# Pairing with an edge strand: mutations in a 70-residue minibinder against a Gammaproteobacterial oxidoreductase subunit

The target was a putative oxidoreductase subunit from Gammaproteobacteria, and the sequence shown may be only one of its domains. All structures and binding outcomes here were computed, not measured, and any of them may be mistaken.

Target: MRIPECEYAFVHWGERCHVASNGDLVQIASFGANARIANSGDNVHIIASGEDSTIVSTGVVDSIILGPGGSAALAYHDGERVRFAVAIEGENNIRAGVRYRLNEQHQFVEC

Starting binder: QSASFKNPKSMELKDGAIYIYLRKDGKNYQVKATKKTLEIYRLDGDKKKLIQKYDAKDLKDEQEIDIEEQ

A model of the two together, with the target as the first chain:
Amino acid sequence: MRIPECEYAFVHWGERCHVASNGDLVQIASFGANARIANSGDNVHIIASGEDSTIVSTGVVDSIILGPGGSAALAYHDGERVRFAVAIEGENNIRAGVRYRLNEQHQFVEC
Amino acid sequence: QSASFKNPKSMELKDGAIYIYLRKDGKNYQVKATKKTLEIYRLDGDKKKLIQKYDAKDLKDEQEIDIEEQ
């Protein structure tokens, strides 16, 4: 069964925009500075290219791109409990404009 | 100010612009979003034709973009 209703791309231009998404197979892009993006859906791709924008996800995010000053916290299960993988632009070689995914060791790798 | 698109194939960031690739009614389209504009191109082999353009400031929240040709 194909799930076309869960396949959307969203582009946001608003500054300080609060984006809440719970759909699966969703692509989210935001240009605005200080965006707050919260995701609970699975198989999601997020581009938050605005300055100082933040991503928090309890669902499975397949990739992220951060802007200058951006950060993300992505939940994963380590086999015993939920933990969060954190990407902060400018730390641990995380760069703005570069796409990352979590590998099997829950580390951000370029993809 | 936001726009939505059904059934995207892919989304990428290149040179500050967001590109979304779509297929509708057997045809391929490229959406190019910049900080100020939203443009939709019809792709036909290696040719590219602009078919819709919006200034981002004129878009409503969650405006679903229906691709219209002819």

The binder's first strand lay along the target strand Y8 to H12. Backbone hydrogen bonds linked binder Q1 to target W13, A3 to V11, F5 to A9 and N7 to E7. As the binder numbers rose the target numbers fell, the pattern of an antiparallel pair.

Around that pairing were two side-chain patches. Binder M11, L13 and I18 covered a greasy area of the target built from I28, A29, I47 and I65, with F31 at its edge. Binder A3, L38, A56 and L59 gathered around target W13. Each candidate below changed the template, meaning the best design so far.

## Q1F, P8V and K35L

This candidate carried Q to F at position 1, P to V at position 8 and K to L at position 35. In the template, Q1 paired with W13 through its backbone, P8 lay against target E7, Y8, A9 and Q27, and K35 rested on F31.

By the model, the triple mutant was much less likely to bind, so the template stayed. F1 kept the backbone bond and L35 kept F31. V8 gained backbone bonds to C6 and E7 but no longer touched Q27. Valine, unlike proline, can donate a backbone hydrogen bond, which probably explains the new pairing, but not the poor result.

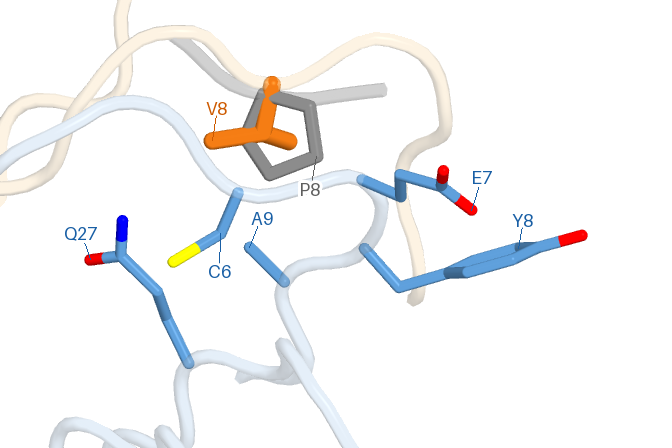
Close-up of P8V with target residues C6, E7, Y8, A9 and Q27; the old side chain is gray, the new one orange and the target blue. Throughout, dashed lines are the polar contacts of just the one model drawn; the discussion ignores those that don't recur across predictions.

## E12A and A33F

Here E became A at position 12, on the second strand, and A became F at position 33, on the fourth. E12 only grazed target I47, while A33 sat against F31.

The candidate underperformed the template in silico and was dropped. F33 reached V11 and W13 as well as F31, and the neighboring M11 picked up H45. More aromatic contact therefore did not bring a better prediction. The bulk of phenylalanine may have carried a cost, but E12A changed too, and the pair cannot be separated.

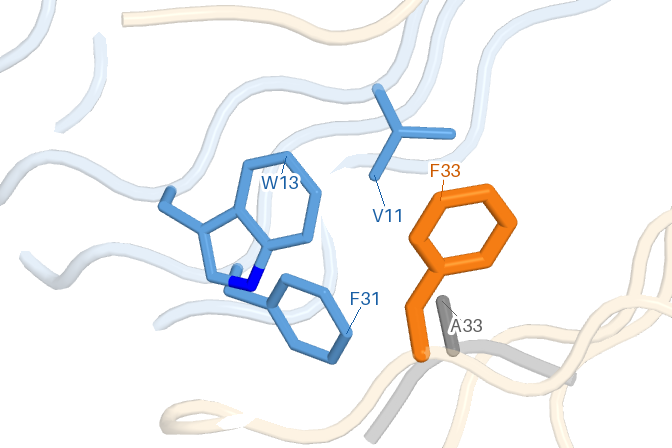
Close-up of A33F with target residues V11, W13 and F31.

## Q1M, P8R and M11S

Three mutations came together: Q to M at position 1, P to R at position 8 and M to S at position 11. The template's M11 lay in the greasy patch, touching Q27, I28, A29 and I47. Q1 and P8 made the contacts already described.

The model rated this candidate far less likely to bind, and the template was unchanged. It could no longer place the binder reliably, so no new contacts can be read. A likely contributor is serine, too small and polar to replace methionine beside I28, A29 and I47, though the other two mutations may share the blame.

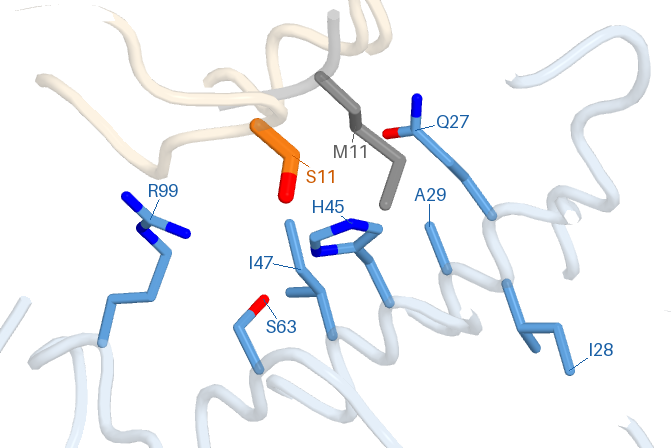
Close-up of M11S with target residues Q27, I28, A29, H45, I47, S63 and R99.

## L13V and E64Y

This candidate trimmed L to V at position 13 and replaced E with Y at position 64. L13, on the second strand, packed against target I47 and I65. E64, in a loop near the C-terminus, made faint contact with Y8.

It was predicted to bind less well than the template, which was retained. V13 still met I47 and I65, but Y64 lost its touch on Y8. Nearby, P8 let go of Q27, and both M11 and I18 let go of A29. Valine's smaller side chain may have filled the patch less fully, with E64Y as a possible second cause.

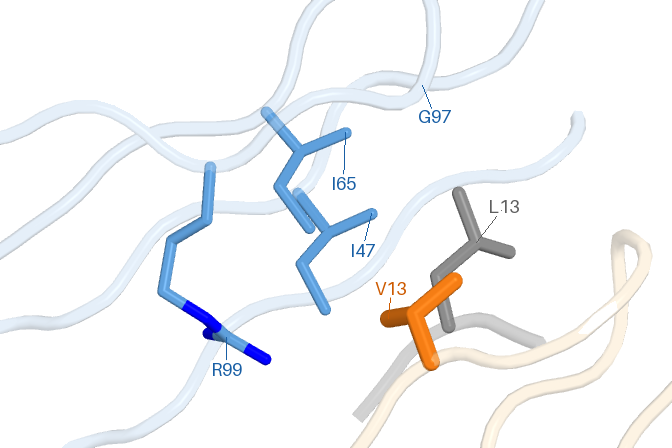
Close-up of L13V with target residues I47, I65, G97 and R99.

## Q1E and K6Y

Next came Q to E at position 1 and K to Y at position 6. Q1 held W13 through its backbone, and K6, on the first strand, lay against target Y8.

In silico, the double mutant did worse than the template and was not carried forward. Both contacts survived: E1 still paired with W13, and Y6 still covered Y8. The contacts therefore do not explain the drop, nor do they show which mutation caused it.

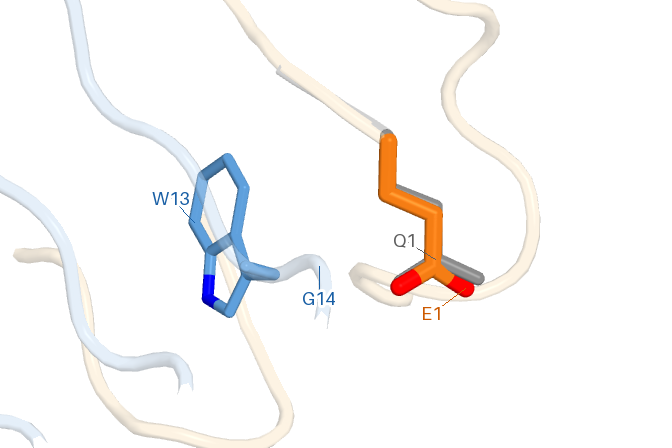
Close-up of Q1E with target residues W13 and G14.

## K35L and L59I

K to L at position 35 was tried again, this time with L to I at position 59. K35 rested on target F31, and L59 sat against W13.

The model saw essentially no difference from the template, which was kept. L35 stayed on F31, I59 stayed on W13, and Q1 added some side-chain contact with W13. Isoleucine is as greasy as leucine and similar in size, which probably explains why the swap was tolerated.

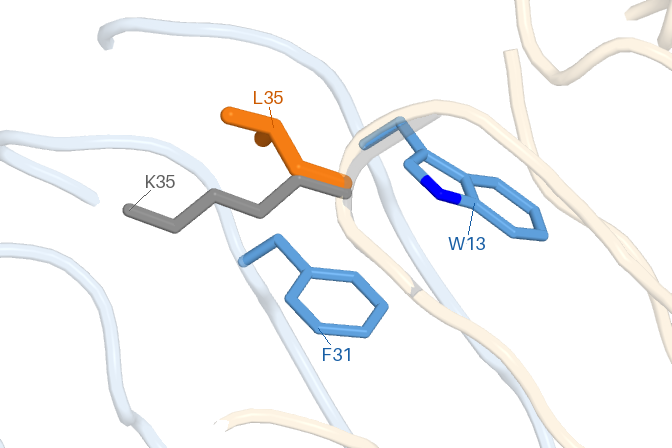
Close-up of K35L with target residues W13 and F31.

## N7T and P8R

This candidate changed N to T at position 7 and P to R at position 8, where the first strand ends. N7 formed a backbone pair with target E7, and P8 touched E7, Y8, A9 and Q27.

It was less likely to bind than the template, by the model, and was set aside. The whole binder shifted. T7 lost steady contact, R8 merely brushed E7, and the contacts of Q1, S2 and A3 with W13, H12 and V11 went missing or weakened. S10 gained a hydrogen bond to R99, but one new bond probably could not repay the lost strand pairing.

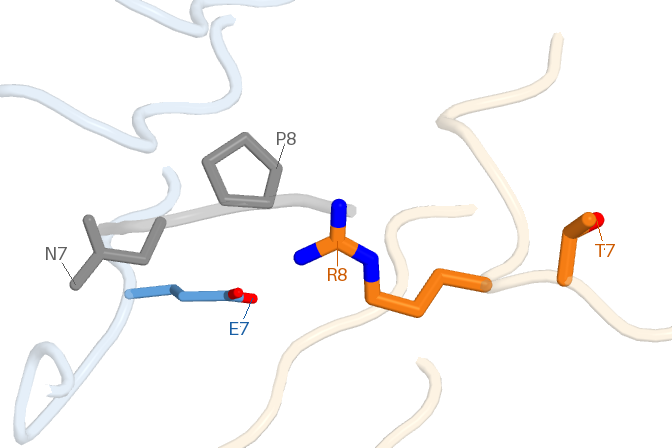
Close-up of N7T and P8R with target residue E7, the old binder laid onto the new pose.

## A3M and G16I

Here A became M at position 3 and G became I at position 16. A3 sat in the middle of the strand pairing, bonded to target V11 through its backbone and tucked against W13. G16, in a loop, barely met F31.

The prediction fell sharply, and the template held its place. The model no longer gave a dependable placement for the binder. Methionine is much larger than alanine, so crowding beside W13 is a reasonable suspicion, but G16I could also have contributed.

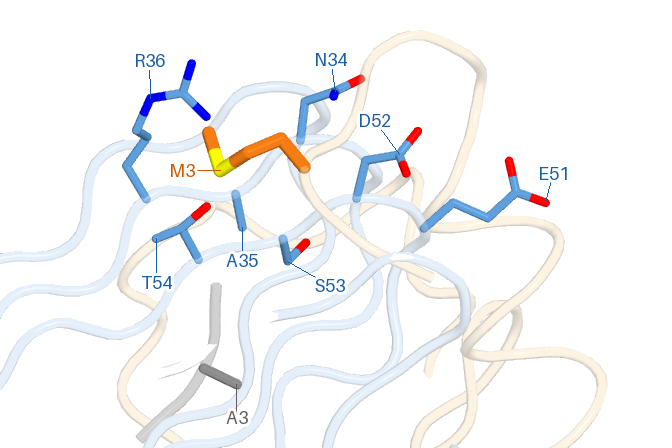
Close-up of A3M laid onto the earlier design's pose, with target residues N34, A35, R36, E51, D52, S53 and T54.

## F5L and I18V

Two greasy residues changed to other greasy residues: F to L at position 5 and I to V at position 18. F5 paired with target A9 through its backbone, while I18 packed on A29, F31 and I47.

This candidate outperformed the template in silico and became the new template, so L5 and V18 were carried forward. L5 kept the backbone bond and added side-chain packing on A9. V18 kept all three of its neighbors, although M11 lost A29. The closer fit of L5 to A9 may have helped, but the two mutations were never tested apart.

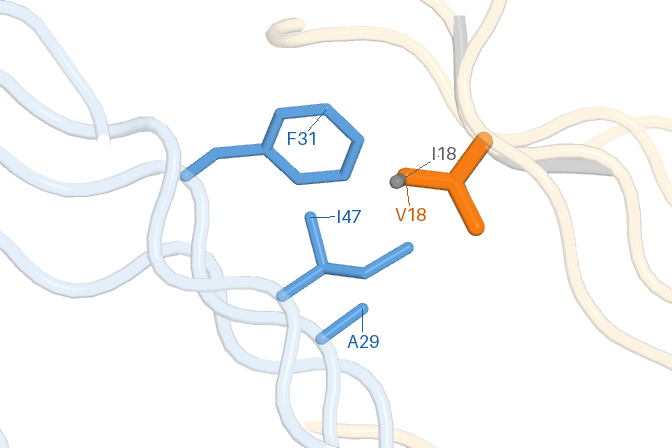
Close-up of I18V with target residues A29, F31 and I47.

## Q1S and L13Y

On the new template, Q became S at position 1 and L became Y at position 13. Q1's contact was its backbone bond to target W13, and L13 packed on I47 and I65.

Predicted binding was about level with the template, so neither mutation was kept. S1 preserved the backbone bond. Y13 held I47 and I65 and also reached S49 and G97. A larger aromatic side chain can plausibly span more of this patch, yet the added contact earned no clear gain in this pairing.

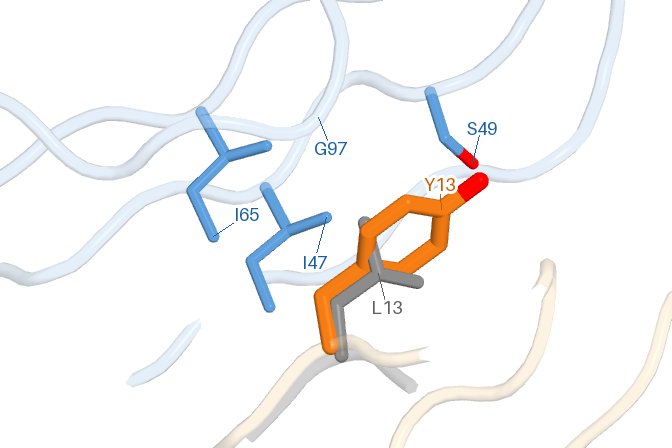
Close-up of L13Y with target residues I47, S49, I65 and G97.

## S10A, E12L and L13I

Three neighbors on the second strand changed: S to A at position 10, E to L at position 12 and L to I at position 13. S10 and E12 had only slight contact, with target Q27 and I47 respectively, while L13 packed on I47 and I65.

The model ranked the trio below the template, which stayed in place. I13 kept both isoleucines, L12 still grazed I47, and A10 touched I3 and Q27 lightly. So little changed at the interface that the contacts offer no explanation.

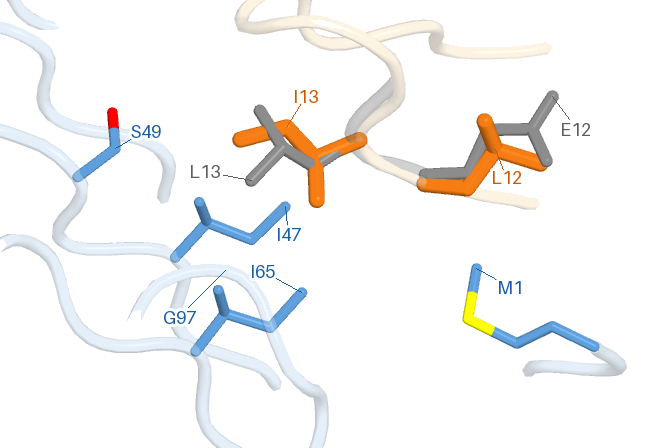
Close-up of E12L and L13I with target residues M1, I47, S49, I65 and G97.

## L38E and L59K

This candidate put charges where leucines had been, with L to E at position 38 and L to K at position 59. Both leucines packed against target W13.

It was far less likely to bind than the template, by the model, and went no further. The binder lost its reliable placement. Charged side chains pay a price for being buried against a greasy ring such as tryptophan's, which is the probable reason. The earlier L59I, which stayed greasy, had kept its contact with W13.

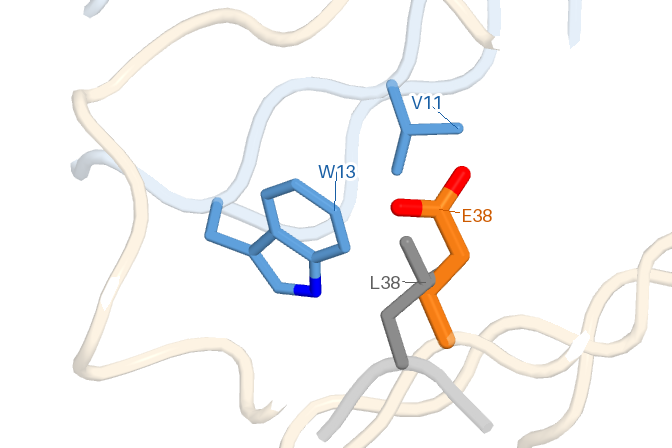
Close-up of L38E with target residues V11 and W13.

## K9E, L13Y and D55K

L to Y at position 13 returned, now with K to E at position 9 and D to K at position 55. K9 made only light contact with target I3, P4, E5 and Q27. L13 packed on I47 and I65, and D55 had no steady contact.

The trio was predicted to bind better than the template and replaced it, carrying E9, Y13 and K55 forward. Y13 again covered I47, S49, I65 and G97, E9 settled against R2, and K55 still touched nothing. Opposite charges at E9 and R2 may have helped, but the credit cannot be divided among the three.

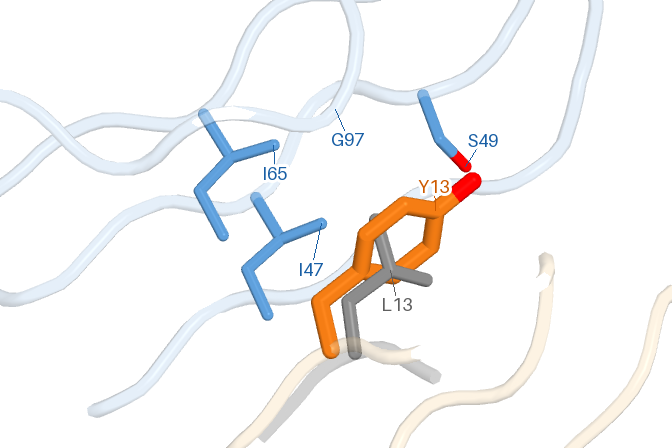
Close-up of L13Y with target residues I47, S49, I65 and G97.

## Q1S and E9D

Q to S at position 1 was tried again, together with E to D at position 9. Q1 made its backbone bond to target W13, and E9 lay against R2.

In silico this candidate beat the template, so S1 and D9 were carried forward. S1 kept the backbone bond. D9 gave up R2 for a light touch on Q27, so contact with R2 cannot be the source of this gain. Nearby, S4 reached Y8, P8 regained E7, and M11 formed a backbone hydrogen bond to Q27. This firmer local contact may account for the improvement.

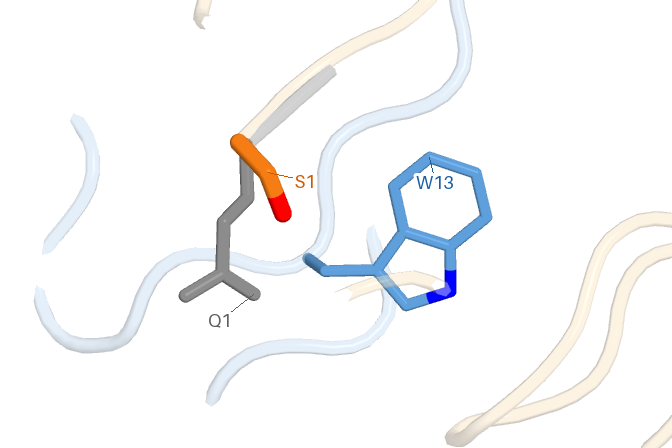
Close-up of Q1S with target residue W13.

## Y13V and T37L

This candidate replaced Y with V at position 13 and T with L at position 37. Y13 packed on target I47, S49, I65 and G97, while T37 only skimmed W13.

The predicted loss was large, and the template remained. V13 kept I47 and I65 but lost S49 and G97, and L37 still barely met W13. The contacts just gained by S4, P8 and M11 also disappeared. Valine is too small to cover what tyrosine covered, which probably mattered, though T37L may have added to the loss.

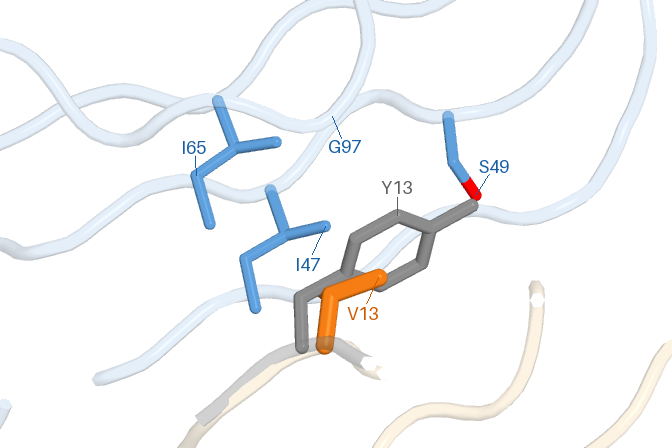
Close-up of Y13V with target residues I47, S49, I65 and G97.

## T34M, T37F and E64T

Finally, T became M at position 34, T became F at position 37 and E became T at position 64. T34 gave a backbone hydrogen bond to target W13, T37 brushed W13, and E64 lightly touched Y8.

The candidate scored below the template in silico and was not adopted. M34 kept the backbone bond, F37 came no closer to W13, and T64 lost its faint contact. The larger greasy side chains gained nothing visible at the interface, and the contacts do not account for the decline.

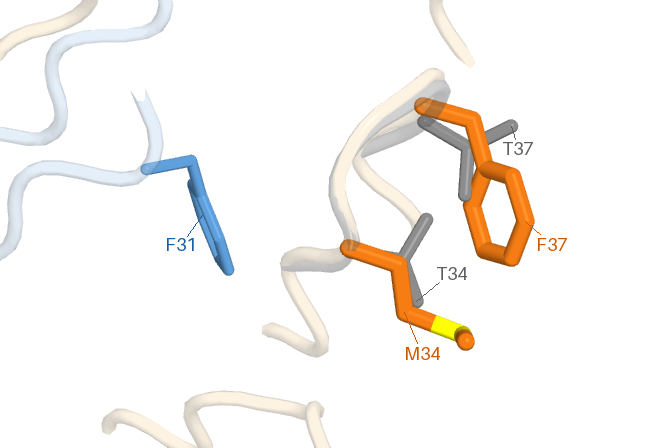
Close-up of T34M and T37F with target residue F31.

## The final design

The best design was the candidate with Q1S and E9D. It differed from the start by Q1S, F5L, K9D, L13Y, I18V and D55K, and was predicted to bind far better.

Final binder: SSASLKNPDSMEYKDGAVYIYLRKDGKNYQVKATKKTLEIYRLDGDKKKLIQKYKAKDLKDEQEIDIEEQ

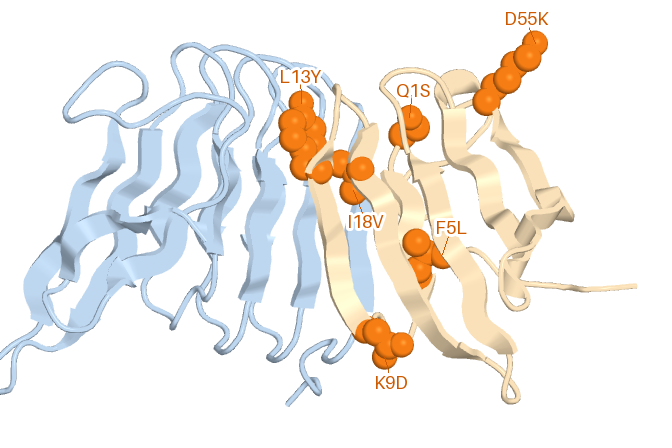
The whole final complex, with the target pale blue, the binder pale orange and the side chains that differ from the start as orange spheres.

## What this target wants from a binder

The predictions favor a binder whose first strand pairs with target residues E7 to W13 through the backbones of positions 1, 3, 5 and 7. Position 1 made its bond with several side chains, and serine there featured in one improvement. Alanine suits position 3, where the one larger replacement came with a collapse. Leucine at position 5 both paired with and packed on A9. Proline looks worth keeping at position 8, since every candidate that replaced it did worse, always alongside other mutations.

The greasy patch around I47 and I65 calls for methionine at position 11, a broad aromatic such as tyrosine at position 13 and a compact aliphatic such as valine at position 18. Every candidate with valine or isoleucine at position 13 lost ground, while tyrosine was neutral in one combination and part of a gain in another.

Around W13, positions 38 and 59 favor greasy side chains. At position 59, isoleucine served about as well as leucine, while charges at both positions together were strongly disfavored. Position 35 tolerated lysine or leucine against F31. An acidic residue at position 9 appeared in two successive gains, but its own contribution remains unproven.

The main things to avoid, as the model sees it, are small polar residues in the greasy patch, charges against W13 and changes that disturb the strand pairing. Extra contact alone is a poor guide: A33F touched more of the target, and its candidate still fell behind.